Engineer: The target is the MPN domain-containing protein from Ereboglobus luteus: MRPFCAGAEVEKFWVLCLNRKNRLLKLVELSSGTATQALAGTREIFREALREGAVGIICAHNHPSGDPMPSAQDIQTTRRIREGAKVVGIDLIDHVIVGEAANDPAGAGWYSFKMAGLL

The starting minibinder is: SDNDMTEEQLEDLLEQLEEEAKKLRRKGKGKGRKGREYRILIYVIPVIRARIPARRKRRERERRRRQ

The two are predicted to dock like this:
Amino acid sequence: MRPFCAGAEVEKFWVLCLNRKNRLLKLVELSSGTATQALAGTREIFREALREGAVGIICAHNHPSGDPMPSAQDIQTTRRIREGAKVVGIDLIDHVIVGEAANDPAGAGWYSFKMAGLL
Amino acid sequence: SDNDMTEEQLEDLLEQLEEEAKKLRRKGKGKGRKGREYRILIYVIPVIRARIPARRKRRERERRRRQ
Repeated sequence: MRPFCAGAEVEKFWVLCLNRKNRLLKLVELSSGTATQALAGTREIFREALREGAVGIICAHNHPSGDPMPSAQDIQTTRRIREGAKVVGIDLIDHVIVGEAANDPAGAGWYSFKMAGLL
Repeated sequence: SDNDMTEEQLEDLLEQLEEEAKKLRRKGKGKGRKGREYRILIYVIPVIRARIPARRKRRERERRRRQ
């Protein structure tokens, strides 16, 4: 498995926009800096998702450290995305934090909010 | 919540993500945006696969129990 860490000193946030058949409509990389401002990032997520006609999204971001465990801000941001998704009628399928297996205490190298029960 | 994807829906999603990753691999040889998109898909795919509760393993366990 190739490490994700090359160039990962900056947190990046992606949104996978899906149609009703779960086909990928677009993979959107959010503007640098908006990922760390929960409200501004949430607006951009839904602007892009609605622009593409998405009915489902998968959110993903990396931690520069390679440790995929969520921060308190990650948890709060995920809650805000979930609430916004409910309002606009888009399924938040998952929020995934990507890192490195070597830097993940659990050994997987990723964290899924859905599998953790936080979605 | 109550909008969990079925195993079939997750399998269909996996096929789509794998197809997209194959397209990006061909185009994503550089360090640009396509390379980043490829890498994020490669990390998301295992996560989605992990949400499918090992259908083969589940069926295999059921066979063993019934023998």

Analyst: Every structure and outcome here is a computed prediction, untested by experiment.

Engineer: What do the binder swaps Asn3→Asp + Glu20→Leu + Arg39→Ala do to binding?

Analyst: Predicted binding weakens, so the starting design remains the running best. Asn3, in the opening loop, hydrogen-bonds to target Asp91, whereas Asp3 brings a like charge there, a plausible cost. Leu20 in the first helix largely loses target Leu24, while Ala39 in the second keeps target Phe4.

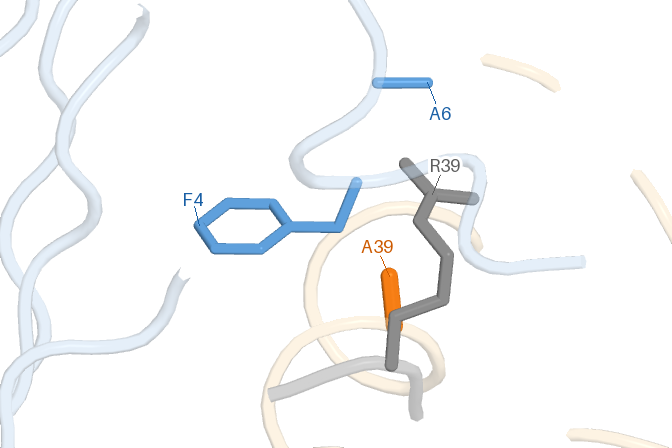
Arg39→Ala near target Phe4 and Ala6, with the old side chain gray, the new one orange and target residues blue. Dashes in these pictures mark polar contacts in a single prediction; the text goes by what most predictions agree on, which may be fewer bonds.

Engineer: How do Leu13→His + Arg33→Leu + Tyr43→Thr affect the interaction?

Analyst: They are predicted to loosen it greatly, leaving no reliable placement of the binder. Beforehand, Leu13 in the first helix rests on target Leu18. In the second, Arg33 grazes target Glu29, and Tyr43 contacts target Phe4 and Val98, hydrogen-bonding to Phe4's backbone. No single swap can be blamed.

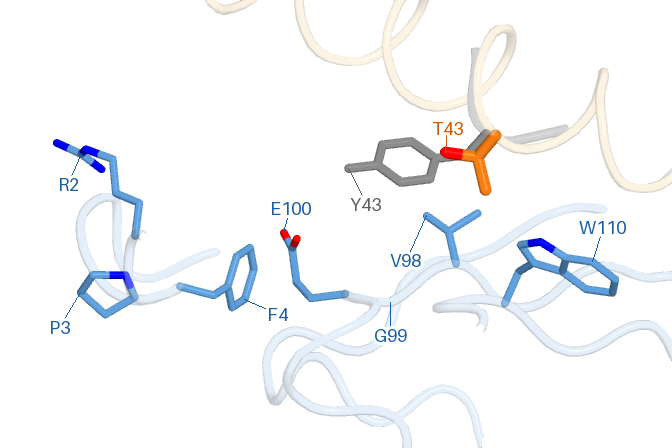
Tyr43→Thr near target Phe4, Val98 and Trp110.

Engineer: Would Arg33→Phe + Val44→Leu + Ile48→Tyr, all in the second helix, tighten or loosen the grip?

Analyst: Loosen it, by the prediction. Phe33 finds no lasting partner, though Leu44 settles against target Leu16 and Val96, and Tyr48 against target Ile58. Meanwhile Ala50 loses target Met115, and Arg51 loses target Ile93 and Lys114. The added bulk may unseat the helix's far end.

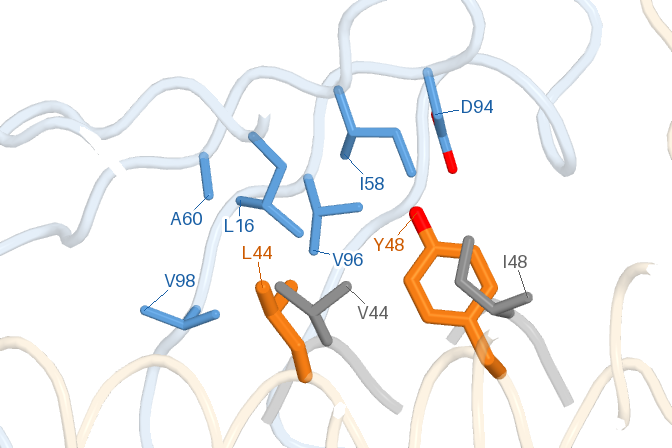
Val44→Leu and Ile48→Tyr near target Leu16, Ile58 and Val96.

Engineer: What consequence does Arg51→Glu, late in that helix, have for binding?

Analyst: Modelled binding becomes weaker. Arg51 forms a salt bridge with target Asp94, hydrogen-bonds to the backbone of target Ile93, and leans on target Lys114 and Met115. Glu51 retains only the Met115 contact and puts negative charge beside Asp94, so repulsion is a likely cause.

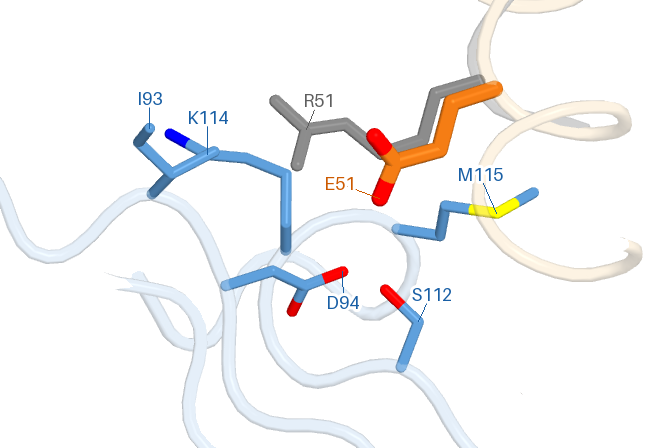
Arg51→Glu near target Ile93, Asp94, Lys114 and Met115.

Engineer: What do Arg36→Tyr + Pro46→Phe + Val47→Leu do to the interaction?

Analyst: They loosen it sharply in the prediction, with no dependable bound arrangement. All lie in the second helix, where Arg36 pairs with target Glu29, Pro46 skims target Trp110, and Val47 nestles against target Val96 and Trp110. Losing the charge pair or crowding that hydrophobic patch could each contribute.

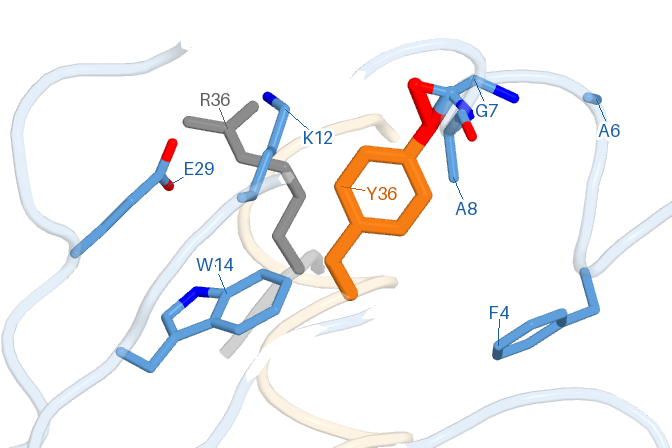
Arg36→Tyr near target Lys12, Trp14 and Glu29.

Engineer: Would Ala50→Phe tighten or loosen the grip?

Analyst: Neither, the prediction suggests. Late in the second helix, the ring meets target Trp110 and Met115, just as alanine does, and Arg36 picks up target Trp14. There seems to be room for bulk without any reward for it.

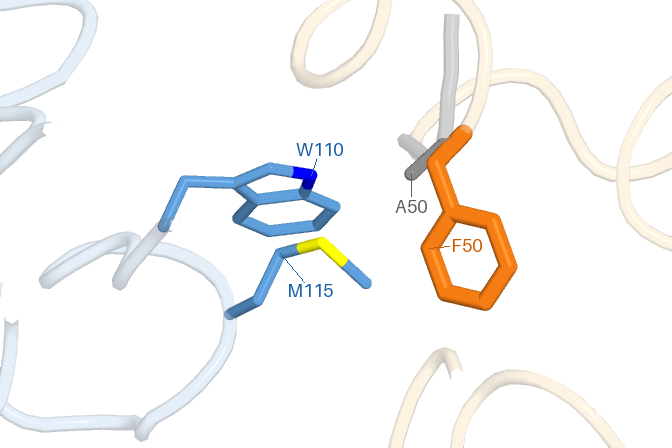
Ala50→Phe beside target Trp110 and Met115.

Engineer: What does nearby Ile48→Phe mean for binding?

Analyst: Predicted binding is essentially unchanged. Ile48 only brushes target Ile58, whereas Phe48 lies against target Ile58 and Ile93, and Leu13 also reaches Ile58. The ring suits these nonpolar neighbors, but extra contact alone does not improve a design.

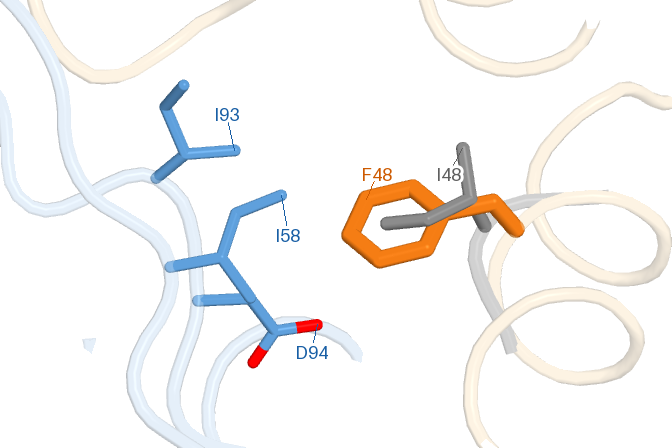
Ile48→Phe near target Ile58, Ile93 and Asp94.

Engineer: How do Arg36→Asn + Ile40→Val + Val44→Ile, along the second helix, affect the interaction?

Analyst: It is expected to hold. Asn36 trades the salt bridge with target Glu29 for contact with target Phe4. Val40 keeps target Trp14 and Leu27 and adds Phe4, but loses Ala60 and Val98, while Ile44 reaches target Val96. The bridge looks dispensable, at least in this combination.

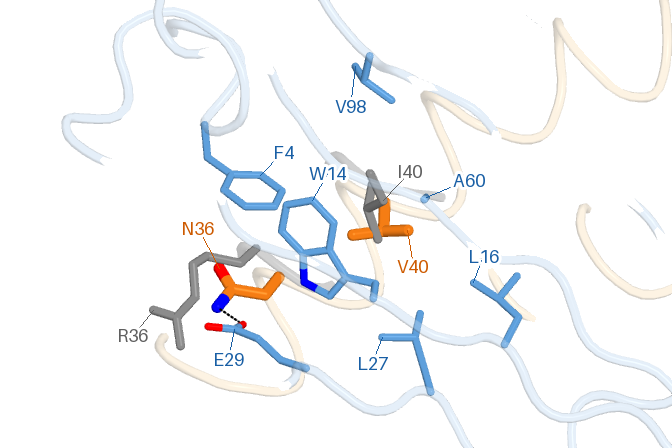
Ile40→Val and Arg36→Asn near target Phe4, Trp14, Leu27 and Glu29.

Engineer: Would Glu37→Gly, in the same helix, change the grip?

Analyst: Probably not, going by the prediction. Glu37 rests on target Leu27, which glycine hardly reaches, while Leu41 gains target Leu16. The glutamate side chain apparently contributes little, or the new contact compensates.

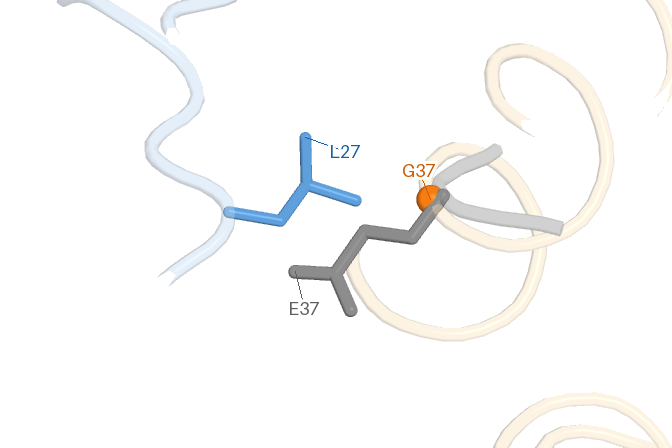
Glu37→Gly beside target Leu27.

Engineer: What consequence do Leu17→Met + Arg36→Leu + Glu37→Lys have?

Analyst: Predicted binding becomes much weaker, and the binder's position is uncertain. Leu17, in the first helix, only grazes target Leu16 beforehand. Leu36 cannot pair with target Glu29, and Lys37 reverses the charge beside target Leu27. Since Asn36 is tolerated, losing the bridge seems an insufficient explanation.

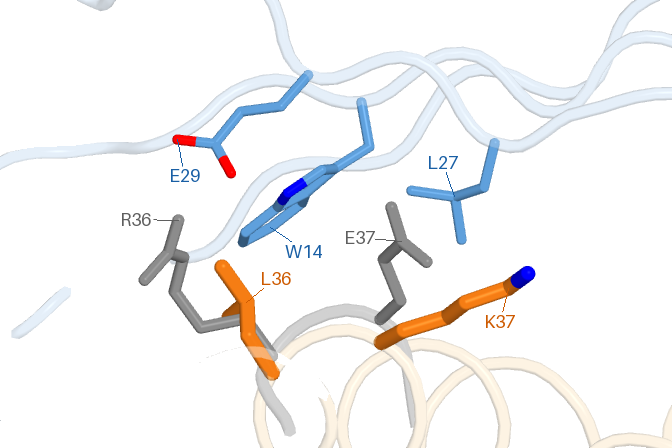
Arg36→Leu and Glu37→Lys near target Trp14, Leu27 and Glu29.

Engineer: What does Arg36→Gln alone do to the interaction?

Analyst: Nothing notable in the model. Gln36 gives up the salt bridge, just skimming target Lys12 and Glu29, and Ile40 loses target Val98. A neutral polar side chain appears sufficient beside these charged target residues.

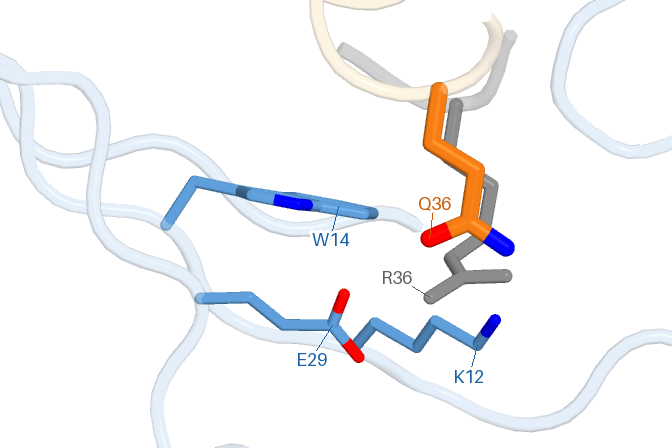
Arg36→Gln near target Lys12, Trp14 and Glu29.

Engineer: Would Tyr43→Thr alone tighten or loosen the grip?

Analyst: It is predicted to tighten it, and this candidate becomes the running best. Midway along the second helix, Thr43 keeps target Val98 but surrenders the contact and backbone hydrogen bond with target Phe4. Ile40 also loses Val98, so the contacts don't explain the gain. Perhaps a smaller side chain seats more easily. The earlier setback with this swap presumably involves its companions at positions 13 and 33.

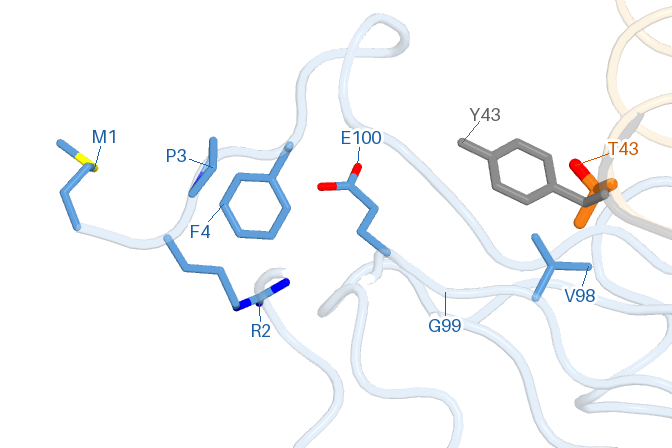
Tyr43→Thr near target Phe4, Val98 and Glu100.

Engineer: With Thr43 carried forward, what do Gln9→Met + Leu17→Met + Glu37→Ser do to binding?

Analyst: Computed binding weakens. In the first helix, Met9 touches target Asn22 without the backbone hydrogen bond seen with Gln9, and Met17 meets target Leu16. Ser37 keeps target Leu27, while Ile40 and Ile48 gain target Val98 and Ile58, respectively. The lost bond may matter, but the cause is unclear.

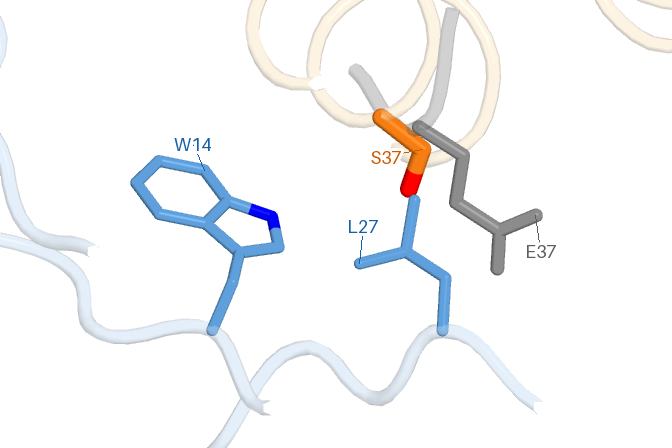
Glu37→Ser near target Trp14 and Leu27.

Engineer: How do Gln16→Asn + Lys31→Glu + Arg51→Met affect the interaction?

Analyst: They tighten it in the prediction, and all three join Thr43 in the running best. In the first helix, Asn16 keeps contact with target Arg23 and adds hydrogen bonds to it and to target Asn22's backbone. Position 31, in a loop, has no stable partner either way. Met51 drops arginine's salt bridge and hydrogen bond but lies against target Asp94, Lys114 and Met115, presumably avoiding glutamate's repulsion.

Elsewhere, Arg39 pairs with target Glu9, Ile40 regains target Val98, and Thr43 reaches target Trp110. The credit cannot be assigned to one swap.

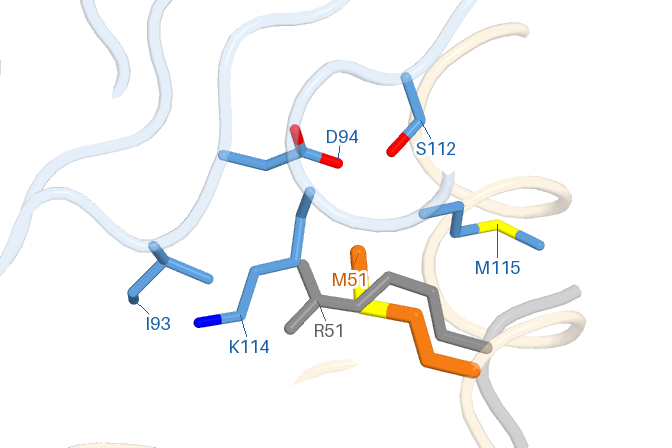
Arg51→Met near target Asp94, Lys114 and Met115.

Engineer: Would Glu11→Arg + Arg39→Lys + Ile48→Thr tighten or loosen that grip?

Analyst: Neither, as modelled. Position 11, in the first helix, stays uninvolved. Lys39 shifts the salt bridge from target Glu9 to Glu100 and touches target Val98, so either positive residue seems to suit this acidic spot. Thr48 loses a faint contact with target Ile58, and Asn16 its hydrogen bond to target Arg23.

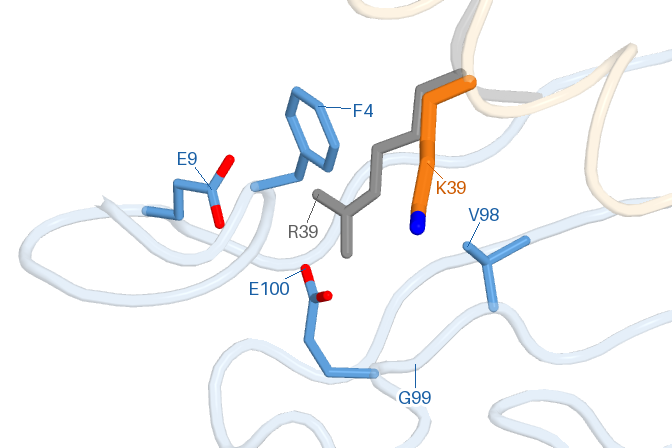
Arg39→Lys near target Glu9, Val98 and Glu100.

Engineer: What consequence do Leu13→Tyr + Glu20→Gln + Arg36→Val have for binding?

Analyst: It is predicted to become far weaker, with no trustworthy binding position. In the running best, Leu13 sits against target Leu18 and Asn22, and Glu20 against target Leu24. Arg36 pairs with target Glu29 and touches target Trp14 and the like-charged Lys12. A ring at 13 and a hydrophobic residue at 36 both echo earlier large setbacks, though neither is tested alone.

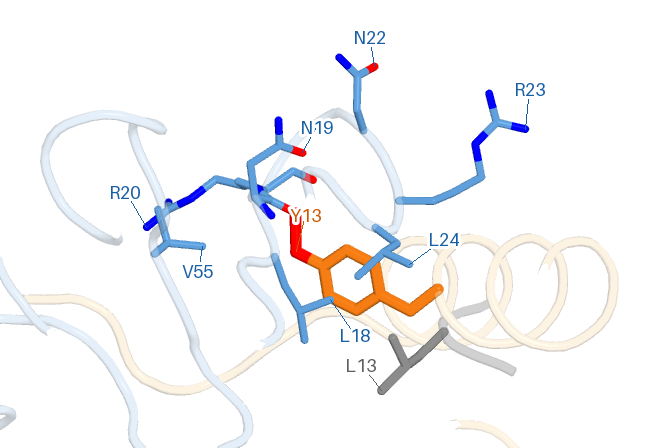
Leu13→Tyr near target Leu18, Asn22 and Leu24.

Engineer: What do Glu20→Pro + Lys23→Arg + Ile40→Val do to the interaction?

Analyst: It holds, according to the prediction. In the first helix, Pro20 keeps target Leu24 despite proline's tendency to disrupt helices, and position 23 remains unengaged. Val40 retains target Trp14 but loses Leu27, Ala60 and Val98. Asn16 exchanges its hydrogen bond to target Arg23 for closer contact with Asn22. New contacts from Val44 to target Val96 and Arg39 to target Glu100 may offset the losses.

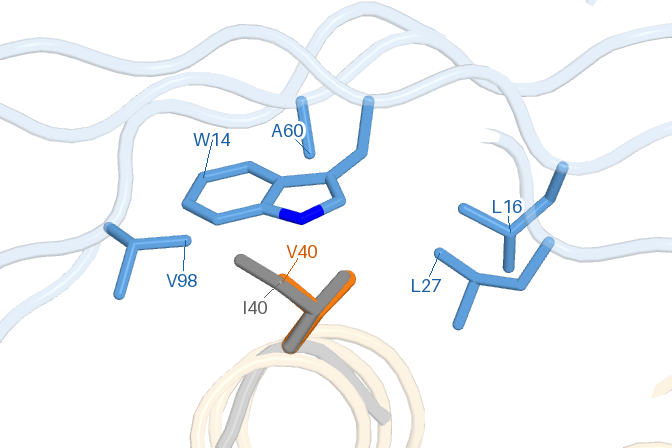
Ile40→Val near target Trp14, Leu27, Ala60 and Val98.

Engineer: Would Ala54→Gln tighten or loosen the grip?

Analyst: Neither is expected. In the loop after the second helix, neither residue engages the target steadily. Arg39 loses its bridge to target Glu9, suggesting that this pairing is not essential.

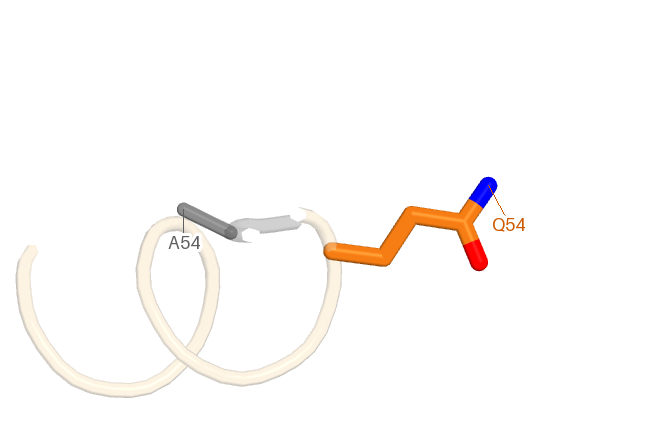
Ala54→Gln, with no target residue close enough to be drawn.

Engineer: Which design comes out best overall?

Analyst: The one carrying Gln16→Asn + Lys31→Glu + Tyr43→Thr + Arg51→Met. It is predicted to bind far better than the start, with a confidently modelled interface: SDNDMTEEQLEDLLENLEEEAKKLRRKGKGEGRKGREYRILITVIPVIRAMIPARRKRRERERRRRQ

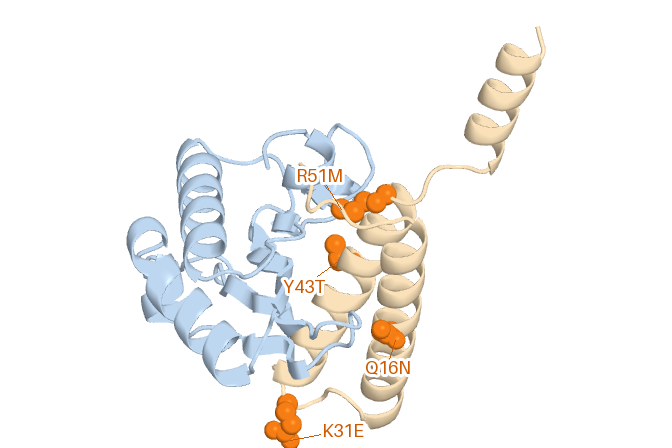
The whole final complex, with the target pale blue, the binder pale orange and the side chains that differ from the start as orange spheres.

Engineer: What does this target want from a binder?

Analyst: The predictions favor a helix laying modest hydrophobic side chains across the target's strands: Ile or Val at 40 against target Trp14, Leu41 against target Leu27, Val44 against target Ile58, and Val47 against target Val96 and Trp110. The clearest preference is Thr over Tyr at 43, beside target Val98. Position 39 accepts Arg or Lys near the target's glutamates.

The other helix contributes Leu13 against target Leu18 and Asn16 hydrogen-bonding to target Asn22 and Arg23, while loop residue Asp4 pairs with target Lys114. Asn16 and the neutral Met51 are favored as part of a group.

Avoid negative charge at 51, facing target Asp94, and probably at 3, facing target Asp91. Keep Leu at 13, and Arg, Gln or Asn at 36, since the alternatives appear only in combinations that fare very badly. Larger rings at 48 or 50 bring no predicted benefit.